Editing an antibody against a CobW/HypB/UreG nucleotide-binding domain-containing protein

Target: MADNLAANFSRELADYIIYVIDVAGGDKVPRKGGPGITQADLLVINKIDLAPHVGADLGVMDRDAKKMRGNGPTVFAQINAGTGVEQIVEQIVQAFHEK

Starting antibody Fv, numbered sequentially along each chain: VH: EVQLVQSGAEVKKPGASVKVSCKASGYNFILYYMYWVRQAPGQGLEWIGEIFSLFSLTNFNEKFKSRATLTVDTSTSTAYLELSSLRSEDTAVYYCARGANFKYWGQGTLVTVSS VL: DIQMTQSPSSLSASVGDRVTITCKASQNILSRLAWFQQKPGKAPKGLIYSANKLQSGVPSRFSGSGSGTDFTLTISSLQPEDFATYYCQQNLFLPITFGQGTKVEIK

Predicted structure:
Amino acid sequence: MADNLAANFSRELADYIIYVIDVAGGDKVPRKGGPGITQADLLVINKIDLAPHVGADLGVMDRDAKKMRGNGPTVFAQINAGTGVEQIVEQIVQAFHEK
Amino acid sequence: EVQLVQSGAEVKKPGASVKVSCKASGYNFILYYMYWVRQAPGQGLEWIGEIFSLFSLTNFNEKFKSRATLTVDTSTSTAYLELSSLRSEDTAVYYCARGANFKYWGQGTLVTVSS
Amino acid sequence: DIQMTQSPSSLSASVGDRVTITCKASQNILSRLAWFQQKPGKAPKGLIYSANKLQSGVPSRFSGSGSGTDFTLTISSLQPEDFATYYCQQNLFLPITFGQGTKVEIK
């Protein structure tokens, strides 16, 4: 049953766009905009553990993402460690149920 | 209507294992993480780990990673925590909690580890 | 790991008092902060999520504020049923971590 639900999930969300950027690119990337930042159904800002090492301010990235995306969701994550994965899953699940 | 009902209290000797169950009802079990948290007597809350059944995704607090196993049985909507190589320091109340803001918690399972 | 430090460790207050509890994170956690209430012998109960959003069924006298590293839980008019221990929790970084707790006693 879980496999069948996952397969239906993928088919129902075939045009759902997740755009991923890394904190390693610096904290100015969201304010530059572009179709990925502004038009994706979900923005994921990944590798947040690197923020102190690259001098990126997550608060700045959050502010700029909200400005560029309006009500569009943004999730901060460290996917290889599982951080933020629950929030990503929640956004996908919400989009599936809203259809 | 959402309910998390845990198995009863356990008394164990050092070196043994314990398996705590958490039966969920009132929501779609496979679409939410299940979290495991413990609380030693008179102490604060400590996160053990989490499991998402749809994709079998697990994450653990490194403190427990070598001794803890998280599993689910989707046919019964039940999550399990197994903790091996028990020590007296593992004496605690063990809680399950549903993801999406930790709104729903099980009633807790007291595990006592004593010689 | 992200350390969560609550202040004060305990306090005594009278019914009707305004109570403020603070929580400081060792790193920027944005607004990924929750508050919990726990009464003796009971499971924790969620009060606030996302720093300032009230869980359904929680009385409006509870409110949360803050972002980044500094957060506050406020009980605007303390009621007899509010004596409990309160915990903050960050849920941006794994492992998820809790503050050490603040015990609120009613005089």
């Amino acid at each position: 049953m879980a496999d069948n639900l996952a397969a239906n999930f993928s088919r129902e969300l075939a045009d759902y766009i997740i755009y991923v950027i890394d904190v390693a690119g610096g904290d100015k990337v969201p304010r530059k905009g572009g179709p990925g930042i502004t038009q994706a159904d979900l923005l994921v800002i990944n590798k947040i553990d690197l923020a102190p090492h690259v001098g990126a301010d997550l608060g700045v990235m959050d502010r700029d993402a909200k400005k560029m995306r309006g009500n569009g969701p943004t999730v901060f994550a460290q996917i290889n460690a599982g951080t933020g994965v629950e929030q990503i899953v929640e956004q996908i699940v919400q989009a599936f149920h809203e259809k | 209507e959402v309910q998390l009902v845990q198995s009863g209290a356990e008394v164990k000797k050092p070196g043994a294992s314990v398996k705590v169950s958490c039966k969920a009802s009132g929501y779609n079990f496979i679409l939410y993480y299940m979290y495991w948290v413990r609380q030693a007597p008179g102490q604060g809350l400590e996160w053990i780990g989490e499991i998402f059944s749809l994709f079998s995704l697990t994450n653990f607090n490194e403190k427990f990673k070598s001794r803890a196993t998280l599993t689910v049985d989707t046919s019964t909507s039940t999550a399990y925590l197994e903790l091996s190589s028990l020590r007296s320091e593992d004496t605690a109340v063990y809680y399950c909690a549903r993801g999406a803001n930790f709104k729903y918690w099980g009633q807790g399972t007291l595990v006592t580890v004593s010689s | 790991d992200i350390q969560m430090t609550q202040s004060p460790s305990s306090l005594s207050a009278s019914v009707g008092d305004r109570v403020t509890i603070t929580c400081k994170a060792s790193q920027n956690i944005l607004s990924r902060l929750a508050w919990f209430q726990q009464k003796p012998g009971k499971a924790p109960k969620g009060l606030i999520y996302s720093a300032n959003k009230l869980q359904s069924g929680v009385p409006s006298r509870f409110s949360g504020s803050g972002s980044g590293t500094d957060f506050t839980l406020t009980i605007s008019s303390l009621q007899p049923e509010d004596f409990a221990t309160y915990y903050c929790q960050q849920n941006l970084f794994l492992p998820i971590t809790f503050g050490q707790g603040t015990k609120v006693e009613i005089k």

Every structure and binding effect here comes from computation, not measurement.

1. The edits are I to M at heavy position 30, which has no stable target contact, and L to V at light 92, which rests against target I48. Would they likely compromise the antibody's hold on the target? Prediction: Yes, likely compromising it. The variant cannot be placed reliably, so the starting design remains the parent. The shorter valine may fall short of I48, though neither edit is tested alone.

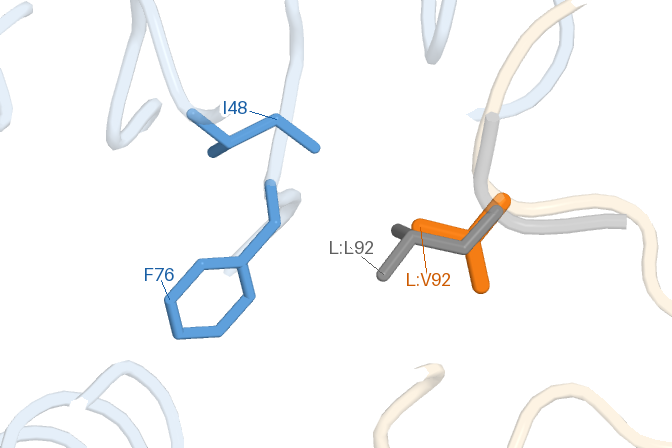
Light L92V overlaid on the parent's pose near target I48 and F76, with the old side chain gray, the new orange and target residues blue. Each close-up shows one of several predicted models, with close polar atoms joined by dashes; the text follows the consensus of the predictions, so the two can differ.

2. This step changes L to F at heavy 31, G to R at heavy 99, L to N at light 30 and L to I at light 94. Heavy L31 lies against target V93, and heavy G99 grazes E86 and E90. Light L30 meets target L58 and F76, while light L94 covers G82 and T83, its backbone hydrogen-bonding to T83. Which direction does binding move? Prediction: Downward, with no dependable pose. Polar asparagine may suit the nonpolar L58 and F76 poorly, but all four edits are suspects.

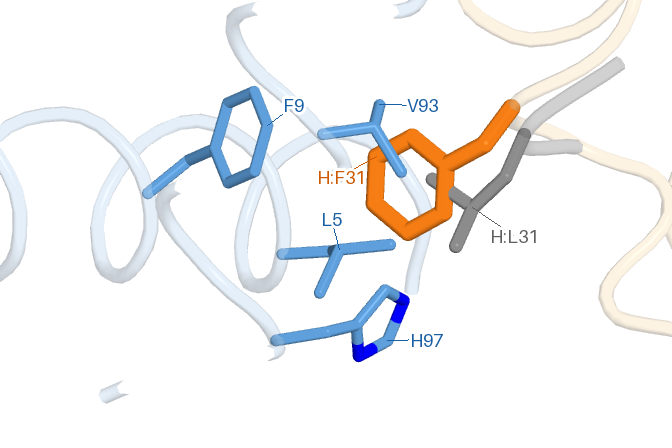
Heavy L31F overlaid on the parent's pose, near target L5, F9, V93 and H97.

3. The edits are Y to D at heavy 33, R to G at light 32, L to I at light 92 and L to F at light 94. The old residues touch target E86, Q87, I48 and the G82–T83 loop, respectively. In which direction does this push binding? Prediction: Downward. The new contacts are uncertain, but an aspartate beside target E86 could bring like charges together.

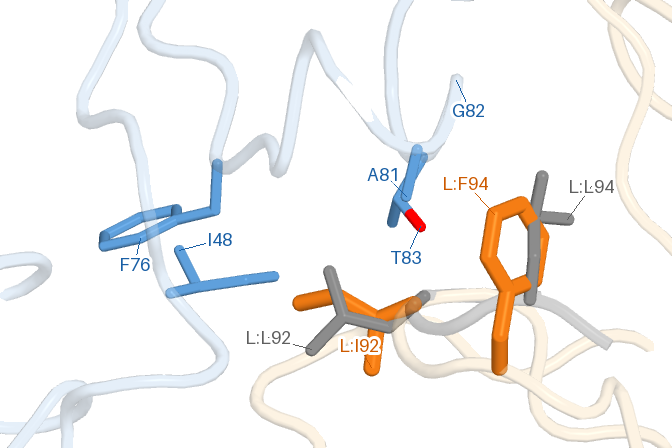
Light L94F and L92I, with target I48, F76, A81, G82 and T83.

4. L becomes I at light 92 and L becomes W at light 94, replacing the leucines against target I48 and the G82–T83 loop. Would the hold likely suffer? Prediction: Yes, it probably loosens, and no clear binding arrangement emerges. Isoleucine branches nearer the backbone and tryptophan is much larger, so leucine's shape may matter at either site.

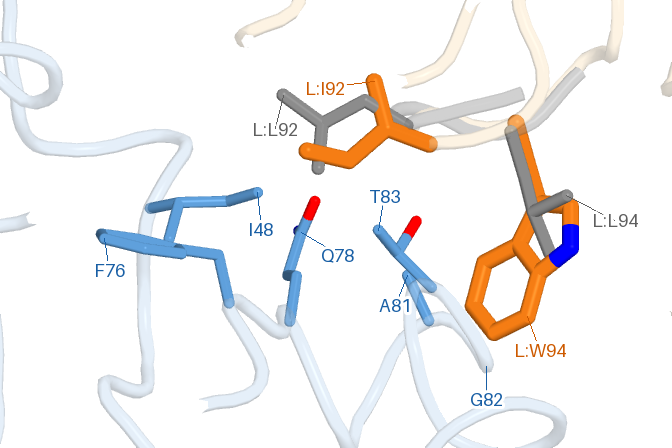
Light L94W and L92I overlaid on the parent's pose, near target I48, G82 and T83.

5. Here L becomes R at heavy 54, which lacks a lasting contact, and L becomes M at light 30, which leans on target L58 and F76. Which way does binding move? Prediction: Downward, and the placement is unreliable. Flexible methionine may fit this nonpolar patch less snugly, or the added charge may be responsible.

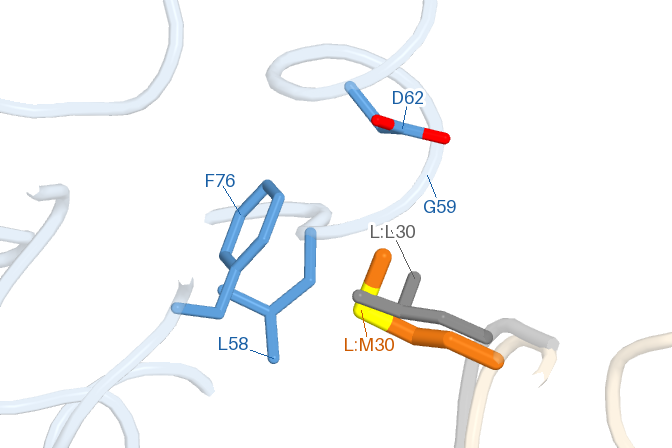
Light L30M, with target L58, G59, D62 and F76.

6. The edits are R to L at light 32, which lies against target Q87, and N to T at light 91, which only brushes it. In which direction do they push binding? Prediction: Downward. Both neighbors of Q87 change at once, and without a trustworthy pose the cause stays open.

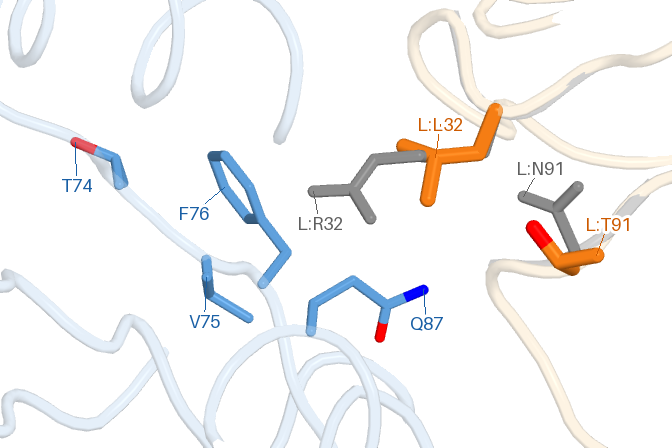
Light R32L and N91T overlaid on the parent's pose, near target F76 and Q87.

7. G becomes S at heavy 99, at the edge of target E86 and E90, and F becomes L at light 93, against target I48. Would this likely weaken the antibody's grip? Prediction: Yes, likely weakening it, with the docking left uncertain. Heavy 99 may have little room for a side chain, or leucine may cover I48 less well than a ring does.

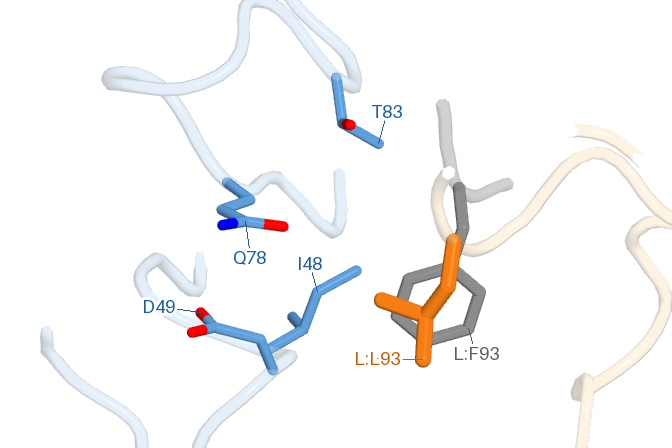
Light F93L, with target I48, D49, Q78 and T83.

8. This step changes L to I at heavy 57, which grazes target V85, and R to S at light 32, which touches target Q87. Which direction does binding move? Prediction: Downward. No convincing pose is available to explain why these edits cost anything.

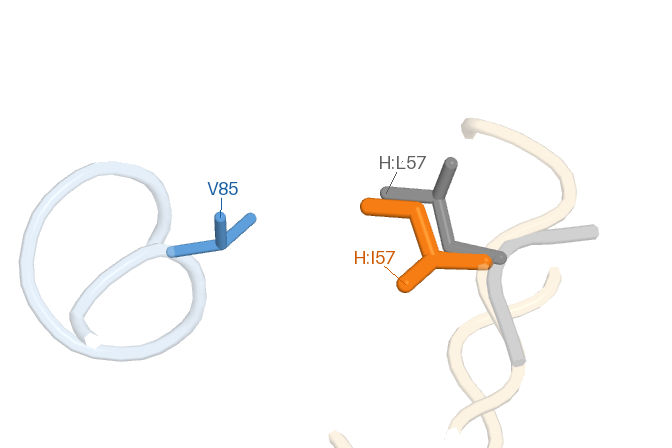
Heavy L57I beside target V85.

9. N becomes I at heavy 28, which has no regular target partner, and Y becomes T at heavy 33, which rests on target E86. In which direction does this push binding? Prediction: Nowhere; it stays about level, and the parent is kept. The pose is doubtful, so this is weak evidence that the ring is dispensable.

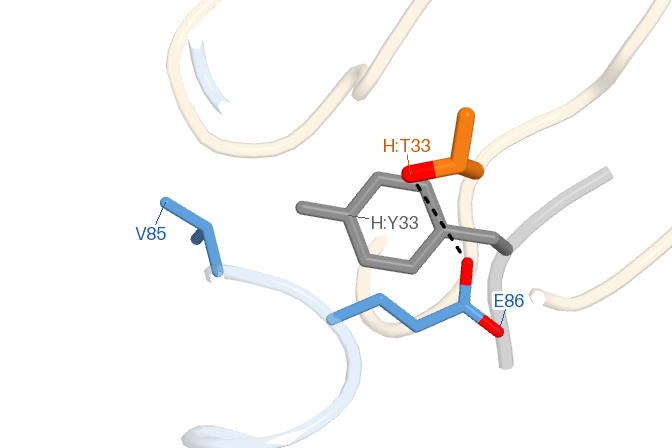
Heavy Y33T, with target V85 and E86.

10. The edits are Y to W at heavy 35, which presses on and hydrogen-bonds to target E86, and R to L at light 32, beside target Q87. Would they likely compromise the hold? Prediction: Yes, probably, and the variant finds no well-defined position. Tryptophan lacks the hydroxyl that presumably bonds to E86, but the light edit also appears in the weaker design of step 6.

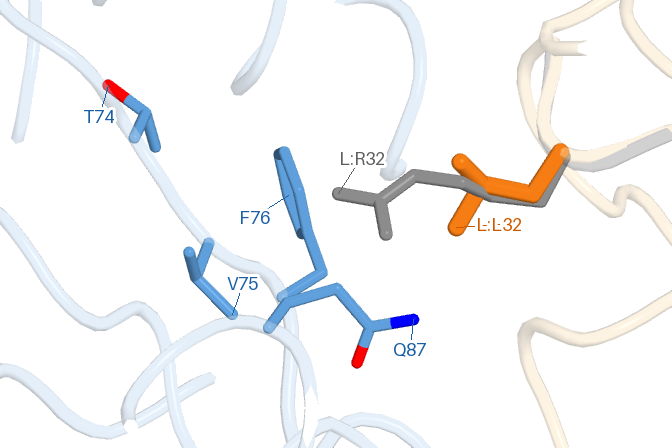
Light R32L overlaid on the parent's pose, near target T74, V75, F76 and Q87.

11. I becomes E at heavy 30, which lacks a stable contact, and A becomes H at heavy 100, whose backbone hydrogen-bonds to target E86 and E90. Which direction does binding move? Prediction: Upward, and this design becomes the parent. The pose shifts. Heavy H100 keeps the backbone bond to target E86, nestles against E86 and Q87, and hydrogen-bonds to E90, while heavy E30 just grazes target M1. Heavy Y32 now touches target E86, and heavy Y33 bonds to the backbone of G82 and, through its own backbone, to E86. Heavy L31 loses its packing on target V93, and heavy Y35 lets go of E86. Histidine's polar ring plausibly suits this acidic helix, though the two edits are not separated.

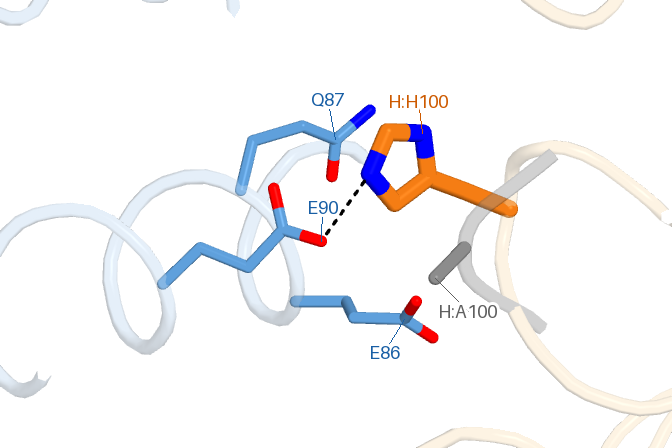
Heavy A100H, with the old binder overlaid on the new pose, near target E86, Q87 and E90.

12. The edits are T to I at heavy 58 and K to D at heavy 103, neither of which has a lasting target contact. In which direction do they push binding? Prediction: Sharply upward, and both carry into the new parent. The new residues also lack stable contacts, yet heavy F52 now reaches target E86 and heavy L57 reaches G82. The effect may be indirect, through how the binding loops sit.

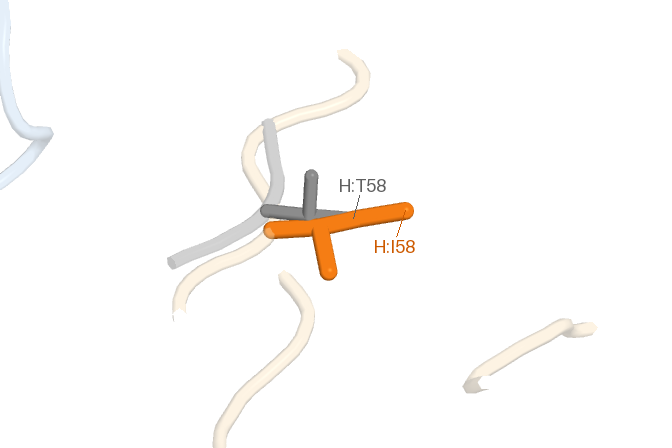
Heavy T58I, with no target residue close enough to draw.

13. This step changes Y to V at heavy 33, F to G at heavy 52, R to I at light 32 and F to M at light 93. Heavy Y33 bonds to target G82 and E86, and heavy F52 covers V85, E86 and V89. Light R32 brushes target Q87, and light F93 touches I48 and L58. Would the hold likely be compromised? Prediction: Yes, likely so. Heavy V33 keeps target E86 but loses the G82 bond, heavy G52 and light I32 have no steady partners, and light M93 retains only I48. Heavy Y35 regains its bond to target E86 as heavy Y32 loses contact. Removing three aromatic rings probably strips away too much contact surface.

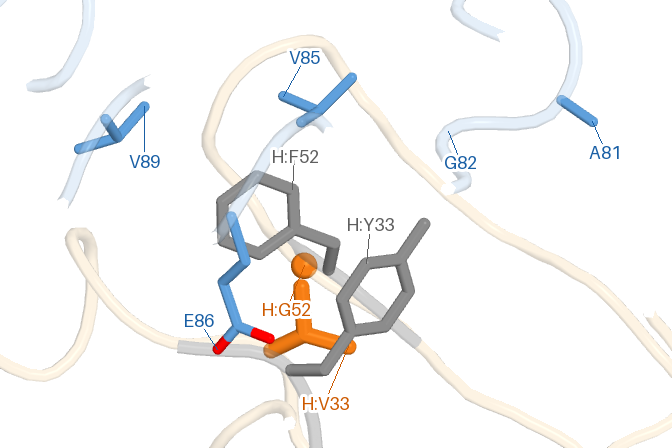
Heavy Y33V and F52G, with target A81, G82, V85, E86 and V89.

14. F becomes Y at heavy 52, against target V85, E86 and V89, and S becomes A at heavy 53, which has no stable contact. Which way does binding move? Prediction: Steeply downward. Heavy Y52 only skims target V89, heavy A53 gains no partner, and heavy L57 leaves G82. The loop seems to sit less well, but either edit, or their combination, could be the cause.

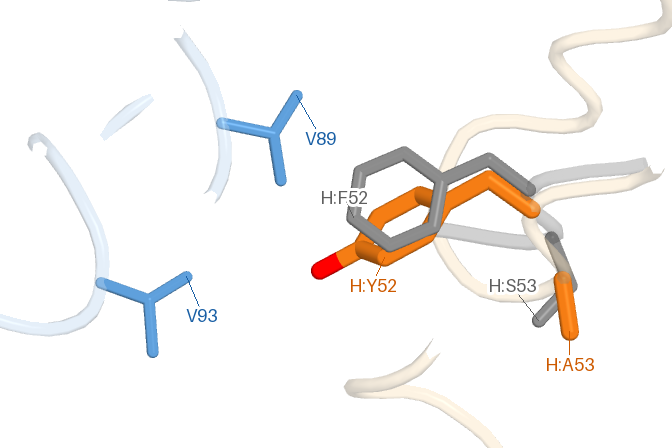
Heavy F52Y and S53A, with the old binder overlaid on the new pose, near target V89 and V93.

15. The edits are L to Y at heavy 31, which now only grazes target E86, V89 and V93, and Y to R at heavy 32, which rests on E86. In which direction do they push binding? Prediction: Far downward. Heavy Y31 settles against target V93 and H97, and light R32 hydrogen-bonds to Q87, but heavy R32 finds no steady partner. Heavy F52, F55 and L57 lose target E86, V85 and G82, respectively. Contacts gained at the rim apparently cannot repay those lost at the center.

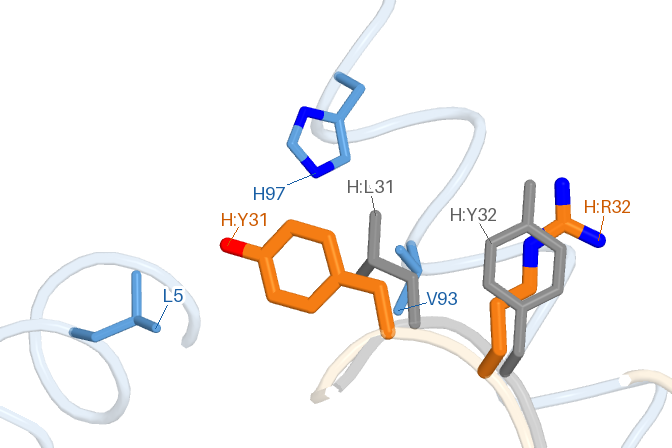
Heavy L31Y and Y32R, with the old binder overlaid on the new pose, near target L5, V93 and H97.

16. E becomes V at heavy 30, now without a stable contact, and L becomes Y at light 30, against target L58 and F76. Would this likely loosen the hold? Prediction: Yes, likely loosening it. Light Y30 touches target D57 and L58 and bonds to the L58 backbone, but gives up F76. Heavy V30 brushes target L5, heavy Y33 leans on G82 and heavy L54 on V89. However, heavy L57 loses target G82, heavy H100 its E90 bond, and light L92 its contact with I48. The larger tyrosine may nudge the antibody out of position.

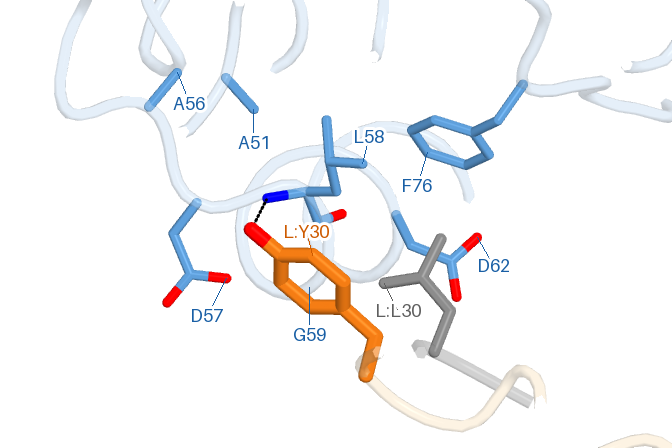
Light L30Y, with target residues including D57, L58 and F76.

17. This step changes Y to K at heavy 32, F to Y at heavy 52, S to D at heavy 56 and R to T at light 32. Heavy Y32 touches target E86, heavy F52 covers V85, E86 and V89, heavy S56 has no steady partner, and light R32 grazes Q87. Which direction does binding move? Prediction: Upward, and all four edits pass into the new parent. Heavy K32 forms a salt bridge with target E90, heavy Y52 lies on V85 and E86, and heavy L54 picks up V89. Heavy D56 and light T32 make no lasting contact. The charge pairing plausibly helps, though arginine forms no such bridge in step 15. Tyrosine at heavy 52 evidently can fit, so its effect in step 14 likely depends on the accompanying edit.

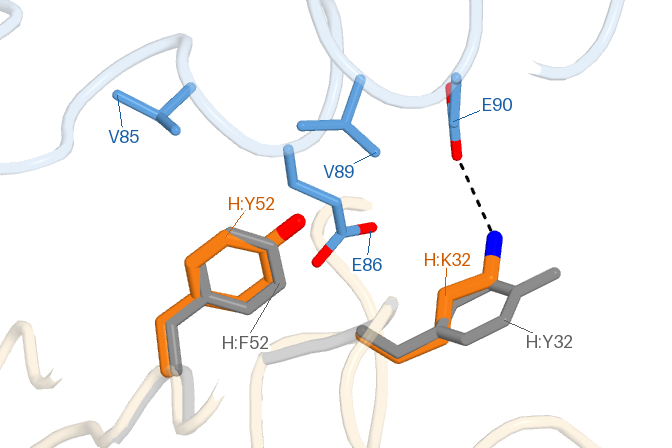
Heavy F52Y and Y32K, with target V85, E86, V89 and E90.

18. Y becomes L at heavy 33, which bonds to target G82 and E86, and L becomes K at light 92, against target I48. In which direction does this push binding? Prediction: Strongly downward, with no credible pose. Leucine has no hydroxyl to offer the G82 backbone, and lysine puts a charge beside nonpolar I48, so both may contribute.

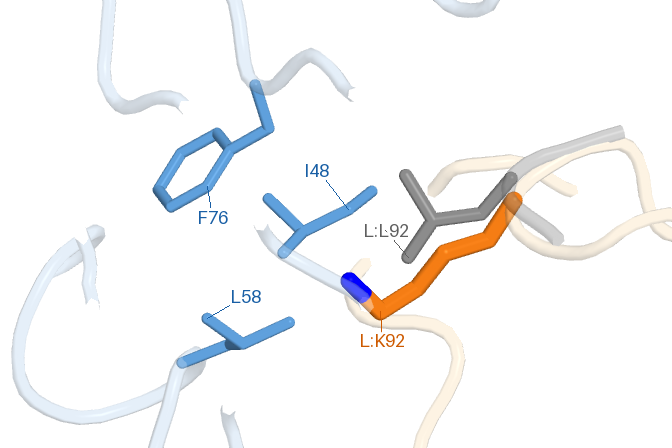
Light L92K overlaid on the parent's pose, near target I48, L58 and F76.

The best design is that of step 17, which also carries the edits of steps 11 and 12. It is predicted to bind far better than the start, and its modelled interface is confident.

Final sequence: VH: EVQLVQSGAEVKKPGASVKVSCKASGYNFELKYMYWVRQAPGQGLEWIGEIYSLFDLINFNEKFKSRATLTVDTSTSTAYLELSSLRSEDTAVYYCARGHNFDYWGQGTLVTVSS VL: DIQMTQSPSSLSASVGDRVTITCKASQNILSTLAWFQQKPGKAPKGLIYSANKLQSGVPSRFSGSGSGTDFTLTISSLQPEDFATYYCQQNLFLPITFGQGTKVEIK

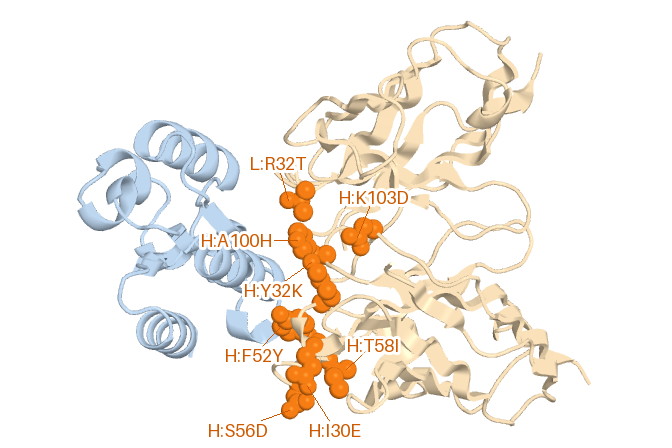
The final complex, with the target pale blue, the binder pale orange and side chains that differ from the start as orange spheres.

The predictions favor a binder centered on the target's V85–E90 helix. Its glutamates take polar and positive partners: heavy H100 bonds to E86 and E90, and heavy K32 pairs with E90. The nonpolar V85 and V89 take aromatic or leucine side chains, supplied by heavy Y52, L54, F55 and L57. Heavy Y33 links target E86 to the backbone of G82, and heavy N59 bonds to the backbone of A81. A second patch, target I48, L58 and F76, favors leucine at light 30 and 92 and phenylalanine at light 93. Heavy I58 and D103 are worth keeping together despite lacking direct contacts.

The predictions discourage replacing those three light residues or light L94, adding a side chain at heavy 99, removing several interface rings at once, and trading central contacts for peripheral ones. Every step combines edits, so these preferences are inferences about individual positions.